The starting design is a nanobody set against the helices of a STAS/SEC14 domain-containing protein from Pontibacter. Its CDR2 lies across the helical surface, while its CDR3 reaches over to a strand near the target's N-terminus.

Target sequence: MKKELRNCDDEVYFTVETDAQNGWIRGCWYGIVPIEQIKSASLLYVDCLQRSPYTKILSDIRYLKSSFLDANDWLERVCLAPAVQAGLTSFAYLIPEDFTDKLAVEDFCRRAQGSFRVHIYDNEDDAVEWLKGCK

Starting nanobody: EVQLVESGGGLVQAGGFLRLSCELRGSTLSTSNMAWFRQAPGKEREFVAGMIGNISLVEFVKGRFTISRDNAKSTVYLQMSSLKPEDTAIYFCARWRIDYRSGSGFVIDYWGRGTQVTVSS

In silico complex, binder last:
Amino acid sequence: MKKELRNCDDEVYFTVETDAQNGWIRGCWYGIVPIEQIKSASLLYVDCLQRSPYTKILSDIRYLKSSFLDANDWLERVCLAPAVQAGLTSFAYLIPEDFTDKLAVEDFCRRAQGSFRVHIYDNEDDAVEWLKGCK
Amino acid sequence: EVQLVESGGGLVQAGGFLRLSCELRGSTLSTSNMAWFRQAPGKEREFVAGMIGNISLVEFVKGRFTISRDNAKSTVYLQMSSLKPEDTAIYFCARWRIDYRSGSGFVIDYWGRGTQVTVSS
Repeated sequence: MKKELRNCDDEVYFTVETDAQNGWIRGCWYGIVPIEQIKSASLLYVDCLQRSPYTKILSDIRYLKSSFLDANDWLERVCLAPAVQAGLTSFAYLIPEDFTDKLAVEDFCRRAQGSFRVHIYDNEDDAVEWLKGCK
Repeated sequence: EVQLVESGGGLVQAGGFLRLSCELRGSTLSTSNMAWFRQAPGKEREFVAGMIGNISLVEFVKGRFTISRDNAKSTVYLQMSSLKPEDTAIYFCARWRIDYRSGSGFVIDYWGRGTQVTVSS
């Protein structure tokens, strides 16, 4: 299963797909993504979790060009409990090596404490190794 | 000709209970995303609770309101408890979908006409 979200200029800003070989959901973010589009993508993550047997997300933000810090309050209030109810246990961020939005990721990790595990990696092999080890 | 038919509103004393109902006609409830919004006098319409599939989403009234569904009756419920005067509003049922093409977060396909809830002391 694969789905795409597009902005009003018909550009893809988020994709989500099931990775049956590895047993998780992979999301990929692209470009400048305003807060309302972050909300749409996050609800799509919850929808995908509830429709699949997977409990793990690999969230690839290497190509994200904007901060999501301003969305974290809404994500905490609206999405964290639903994501857990839908089965989420392990969430890996895959960040670029020159990552500059550290505040947004750290703030999200702090808010997600007690709900599910959030780890951050700057290379795909490390993220995959961690997710494979989660149970 | 999708229709949302709300019922169950009315006058209730503070601390009381009320259950709002919303029947979805002309579509399949089990494959629909549903929500309740409310609008107090002089305020903008605000999200109260929703469902994405079978998963409940609740924003402003955690612990007091519960959303649920009965697919056989094609009906979504908002169970309201410990009601307060500030819960006084018109409550709207809505069907929504994820916004695949814009930045609004989601799109409301259909609104109900609303049902008045008034909470007195």

Residues are numbered sequentially along each chain, not by an antibody scheme. In CDR2, I52, I55 and L57 rest on a patch formed by target L43, D47, Q50, V78, P82, Q85 and A86, and binder E59 forms a salt bridge with target R77. In CDR3, W96, I98 and Y100 lie against target L43, L44 and L5 respectively, and binder R101 pairs with target D10. All structures and binding effects here come from computation, not measurement, and may be mistaken.

Problem: What does G103->Q in CDR3 do to the starting design?

Solution: It ranks worse. The glycine only grazes target Q37, and with glutamine the nanobody cannot be placed reliably, so no new contacts are available to explain the loss.

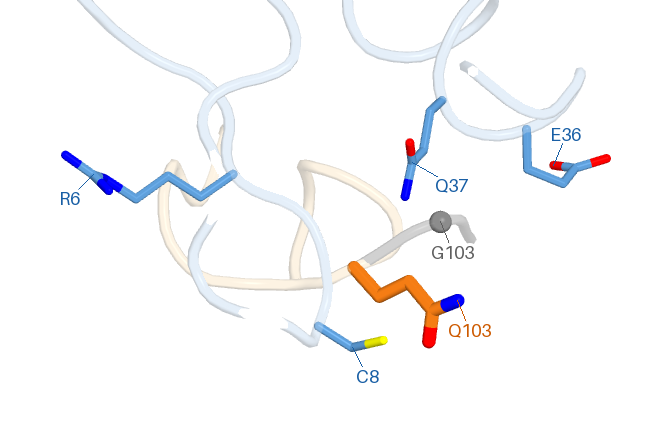
G103->Q near target R6, C8, E36 and Q37, with the old side chain gray, the new one orange and target residues blue. In every panel, a dashed line is a polar contact in that particular model; only those that persist from model to model count as bonds in the text.

Problem: How does the starting design fare with G53->T/S56->N/E59->S in CDR2?

Solution: Predicted binding is far weaker, and the pose is uncertain. Binder G53 and S56 have little contact to lose, but E59 pairs with target R77 and leans on V78. Serine cannot keep that salt bridge, though any of the mutations could be responsible.

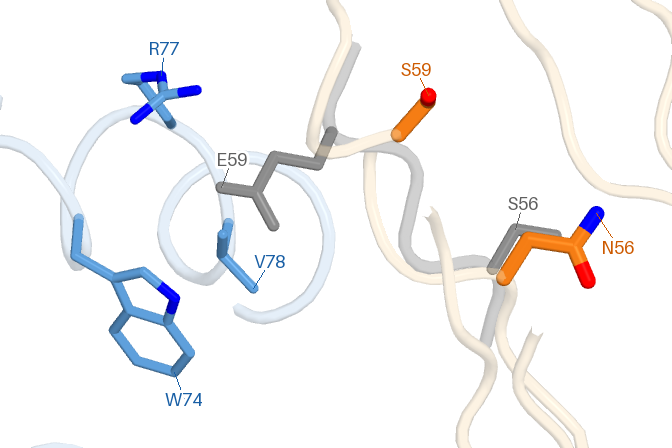
E59->S and S56->N, with target W74, R77 and V78.

Problem: What follows from S104->Y alone, in CDR3?

Solution: The design ranks far worse than the start. The serine just brushes target E36, and the tyrosine variant has no dependable pose. The loop, in its present form, may not accommodate a large ring.

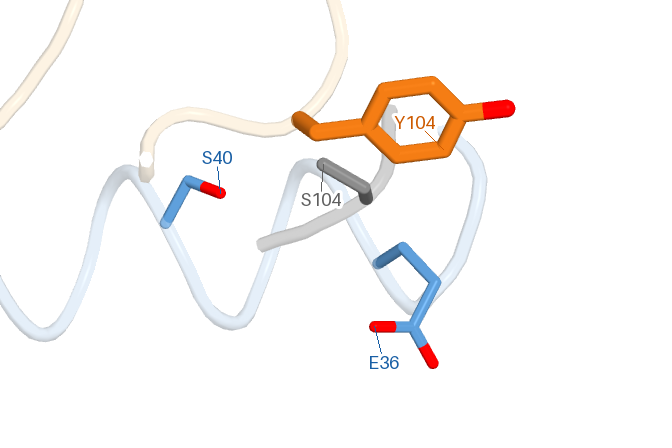
S104->Y beside target E36 and S40.

Problem: What about V58->I/S104->Y, which pairs that tyrosine with a CDR2 mutation?

Solution: By the score it is far inferior to the start. Binder V58 and S104 sit at the fringe, near target R77 and E36 respectively, and the variant's placement is unclear. The slightly larger isoleucine does not rescue the tyrosine.

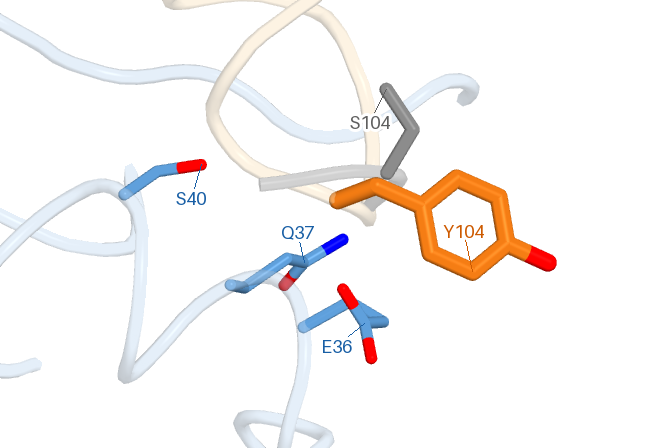
S104->Y laid onto the earlier design's pose, with target E36, Q37 and S40.

Problem: How does CDR3 take I98->V/R101->N/S104->D?

Solution: Predicted binding is much weaker than at the start, with no trustworthy pose. Valine shortens the side chain resting on target L44, asparagine removes the charge paired with target D10, and aspartate puts an acid near target E36. Each is a plausible cost, but none is isolated.

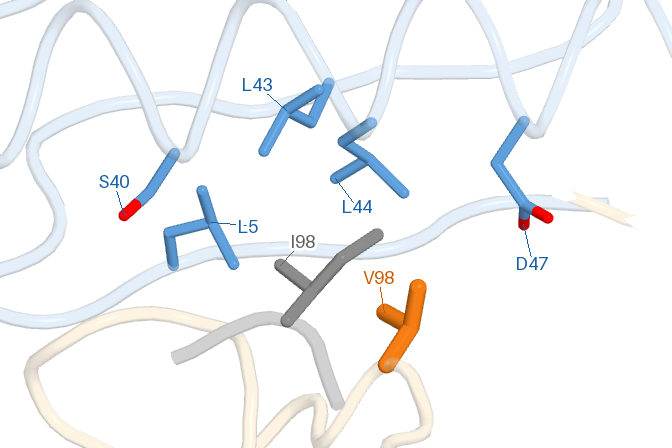
I98->V among target L5, S40, L43, L44 and D47.

Problem: Where does G53->W/R101->D/S104->H, spanning both loops, rank?

Solution: Far below the start, and no clear binding mode emerges. Small residues near target Q50 and E36 become rings, while the binder's partner for target D10 turns negative. Crowding or charge repulsion could account for the result.

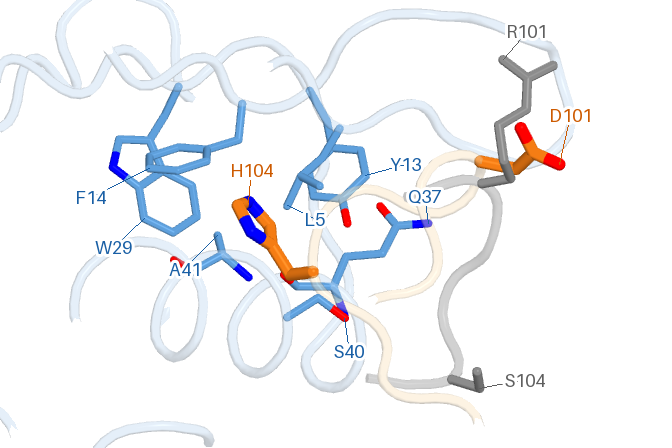
S104->H and R101->D laid onto the earlier design's pose, with target residues including L5, Y13, Q37 and S40.

Problem: What is the effect of S56->T/Y100->V/R101->S?

Solution: This design ranks far worse, so the start remains the best design so far. Binder S56 is peripheral, but Y100 covers target L5 and shares a backbone hydrogen bond with target R6, while binder R101 pairs with target D10. Losing the ring and the charge may loosen this end of CDR3, although the new pose is too uncertain to tell.

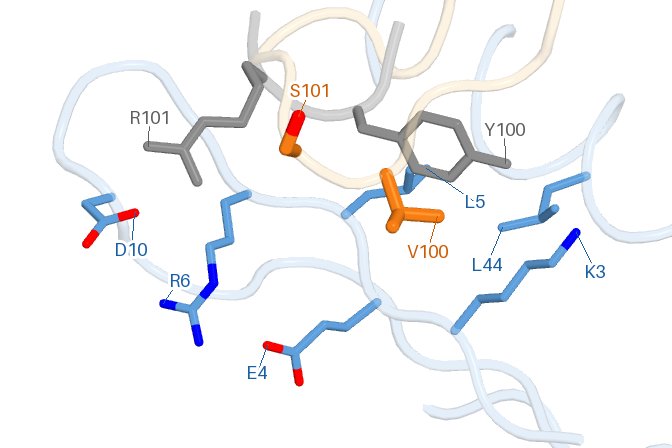
Y100->V and R101->S, with target K3, E4, L5, R6, D10 and L44.

Problem: What happens with N54->R in CDR2?

Solution: It ranks better. The hydrogen bond from the backbone of N54 to target Q50 gives way to one from the arginine to the backbone of target Q85. Binder I52 also loses its backbone bond to target Q50, so the longer side chain's reach appears worth the trade. N54->R is carried forward.

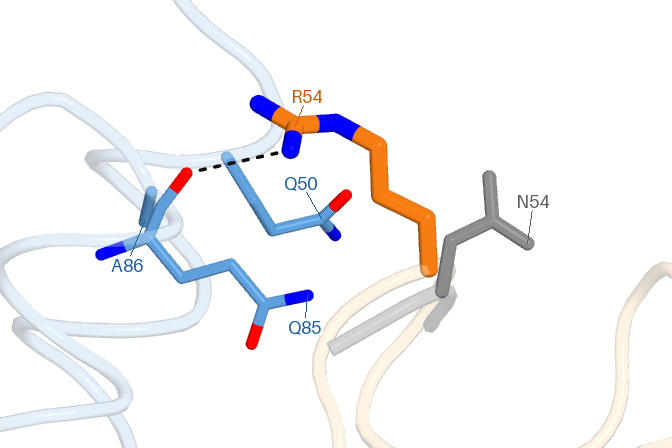
N54->R with target Q50, Q85 and A86.

Problem: With R54 in place, what does S102->D in CDR3 do?

Solution: Predicted binding becomes far weaker. The serine skims target R6, N7 and C8, and the aspartate only R6. CDR2 regains its backbone bonds to target Q50, but binder Y100 and G105 lose theirs to target R6 and S40. A residue with little contact of its own may thus affect how the whole loop sits.

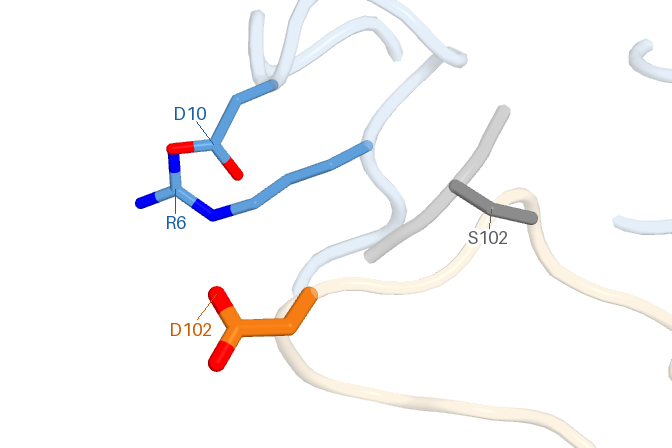
S102->D near target R6 and D10, with the old binder laid onto the new pose.

Problem: How does G53->A/S56->L/R101->Q compare with the best design so far?

Solution: It is far inferior by the score and cannot be positioned with confidence. Binder G53 and S56 hardly meet the target, whereas R101 lies against target R6 and pairs with D10. Neutral glutamine would forfeit the salt bridge, but added bulk in CDR2 could matter too.

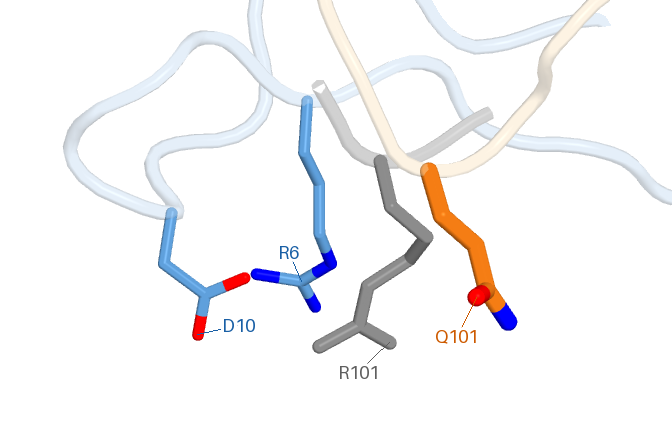
R101->Q with target R6 and D10.

Problem: What comes of S56->F/S104->Y, an aromatic ring in each loop?

Solution: The design ranks far worse. Neither ring settles in: F56 only skirts target P82 and Q85, as the serine does, and Y104 makes glancing contact with target R6, Y13, E36 and S40. CDR2 recovers its backbone bonds to target Q50, but binder I52 leaves target L43. These shifts do not clearly explain so large a drop.

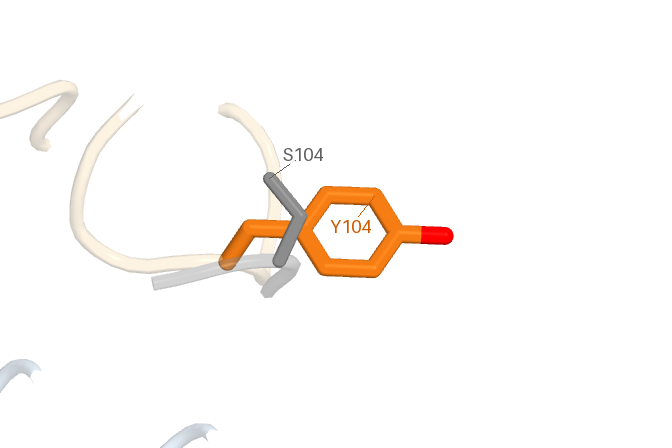
S104->Y, with no target residue close enough to be drawn.

Problem: How does V58->I/S102->M, in CDR2 and CDR3, turn out?

Solution: Predicted binding is weaker. Both positions remain marginal, I58 by target V78 and M102 by target R6. The cost may be indirect, since binder E59 loses its salt bridge to target R77 and binder G105 its backbone bond to target S40.

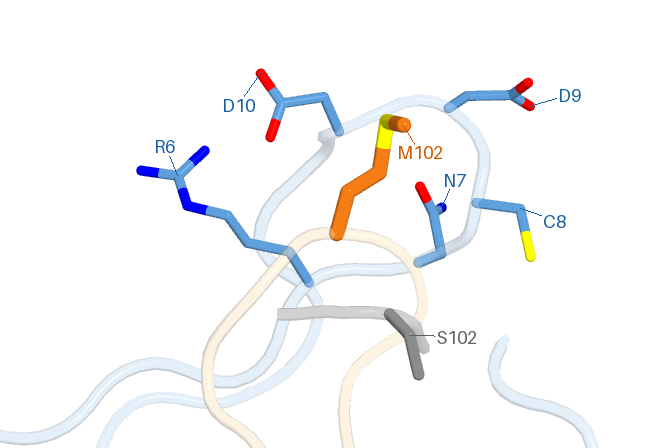
S102->M near target R6 through D10, with the old binder laid onto the new pose.

Problem: What does G103->Q do in the design that carries R54?

Solution: It ranks about the same and is not kept. Here the glycine shares a backbone hydrogen bond with target R6. Glutamine instead lies against target N7 and C8, and its backbone bonds to target Y13. Binder Y100 loses its bond to target R6, the bond to target S40 passes from binder G105 to S104, and binder E59 gains contacts with target W74 and R77. Gains and losses seem to cancel.

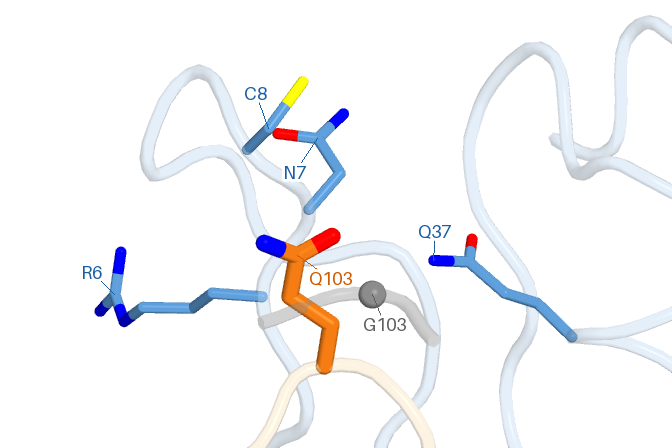
G103->Q with target R6, N7, C8 and Q37.

Problem: What results from S56->F/G103->Q/S104->Y?

Solution: This design is superior by the score, and all three mutations are carried forward. Q103 gives up the glycine's bond to target R6, rests on target N7 and hydrogen bonds to target Y13 and Q37. Unlike the serine, Y104 lies firmly along target E36, Q37 and S40, with a backbone bond to S40. Binder Y100 and F106 gain packing on target V16 and S40 respectively, while binder F56 stays peripheral.

Only G103->Q separates this from the much lower-ranked S56->F/S104->Y, yet alone it is neutral in the R54 design. The glutamine probably reseats the loop so that the tyrosine can lie against the helix.

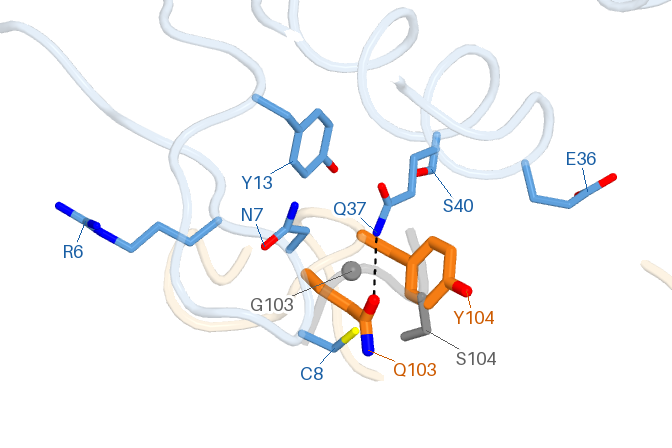
G103->Q and S104->Y, with target R6, N7, C8, Y13, E36, Q37 and S40.

Problem: Building on that design, what is the effect of V58->D/R101->S?

Solution: Predicted binding is stronger, and both mutations are kept. Neither position holds a steady contact before or after, as R101 no longer pairs consistently with target D10. The gains appear in the framework, where binder F47 meets target V78 and the backbone of binder F60 bonds to target R77. Meanwhile binder I52 and L57 leave target L43, and binder E59 loses a hydrogen bond to target W74. The nanobody seems to shift, but which mutation causes this is unresolved.

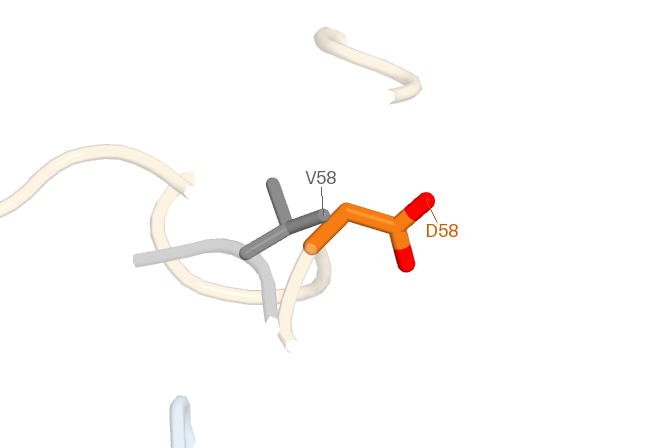
V58->D, with no target residue near enough to be drawn.

Problem: What does Y100->V do on its own in CDR3?

Solution: It ranks far worse than the best design so far. The tyrosine now spans target K3, L5, V16 and L44, linking strands to helix, and the valine variant has no reliable pose. Valine is hydrophobic but probably too short to cover that surface.

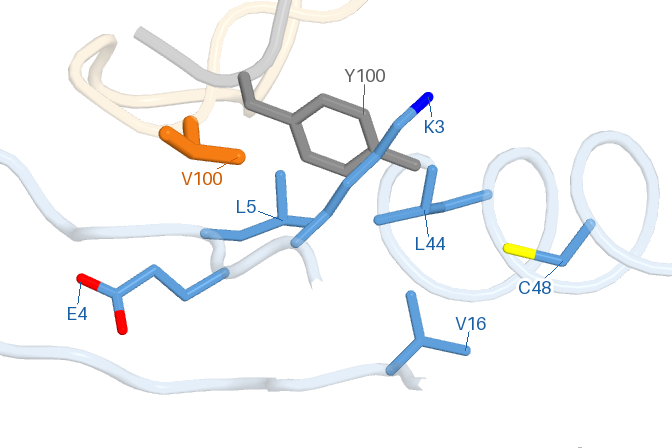
Y100->V among target K3, E4, L5, V16, L44 and C48.

Problem: How does E59->K/I98->T, in CDR2 and CDR3, fare?

Solution: It is inferior by the score. Position 59 only grazes target R77 and A81 with either charge, while the smaller, polar T98 loosens the isoleucine's contact with target L44 and D47. The framework contacts of F47 and the backbone bonds of F60 are lost, and CDR2 gains at target L43, V46 and Q85 apparently do not compensate. Either mutation could be at fault.

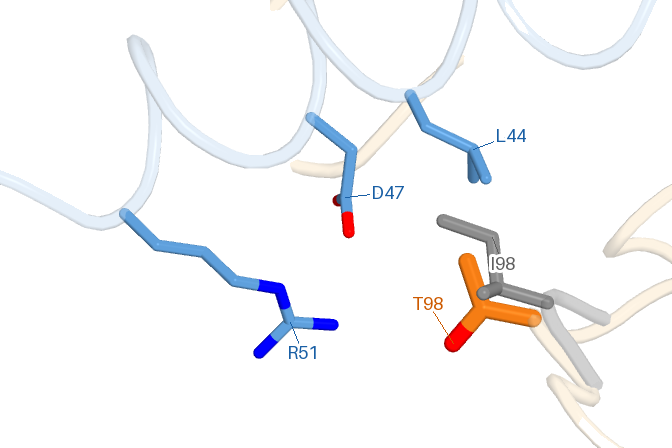
I98->T with target L44, D47 and R51.

Problem: What happens when CDR3 receives Q103->E/Y104->D/F106->S?

Solution: Predicted binding is far weaker, and the pose becomes uncertain. The mutations remove the rings covering target E36, Q37 and S40 and alter the glutamine bonded to Q37. Lost packing and new acids near target E36 are both likely costs, though they cannot be separated.

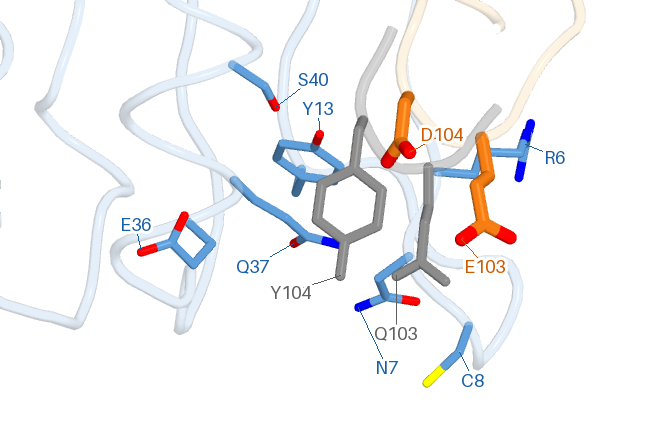
Q103->E and Y104->D laid onto the earlier design's pose, with target residues including N7, Y13, E36, Q37 and S40.

The best design overall carries N54->R/S56->F/V58->D/R101->S/G103->Q/S104->Y. It ranks far better than the start, and its interface is predicted with confidence.

Final nanobody: EVQLVESGGGLVQAGGFLRLSCELRGSTLSTSNMAWFRQAPGKEREFVAGMIGRIFLDEFVKGRFTISRDNAKSTVYLQMSSLKPEDTAIYFCARWRIDYSSQYGFVIDYWGRGTQVTVSS

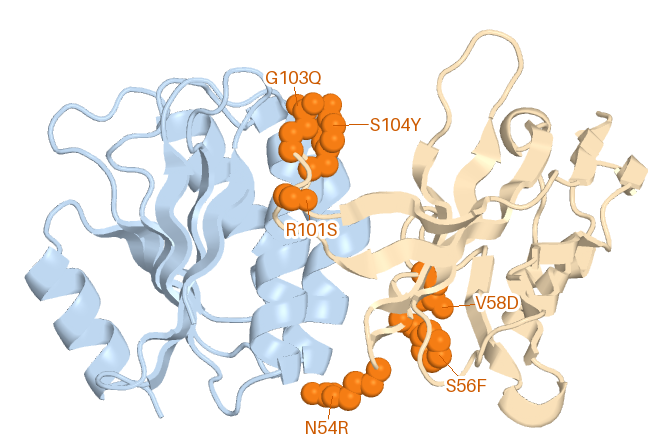
The whole final complex, with the target pale blue, the binder pale orange and side chains that differ from the start as orange spheres.

Against this target, the predictions favor a CDR3 that covers both the strands and the neighboring helix. Binder position 100 is best served by a large aromatic reaching target K3, L5, V16 and L44, with a hydrophobic I98 beside it on target L44 and D47. They also favor binder Q103 and Y104 together: a neutral amide bonding to target Q37, and a ring lying along target E36, Q37 and S40, joined at S40 by binder F106.

On the CDR2 side, the favored arrangement has a long R54 against target Q50 and aliphatic I52, I55 and L57 over target D47, Q50, P82, Q85 and A86. Framework F47 and F60 extend the interface to target R77 and V78. Binder F56, D58 and S101 make little direct contact, and their support comes only from combinations.

The predictions argue against shrinking Y100 to valine, placing aspartate at 102, installing Y104 without Q103, or exchanging the amide and rings at 103, 104 and 106 for acids and serine. Every design that enlarges G53, shrinks I98 or replaces E59 also ranks lower, though always alongside other mutations. Positions at the edge of the interface should not be assumed free to change, because their predicted effect can depend on the rest of the loop.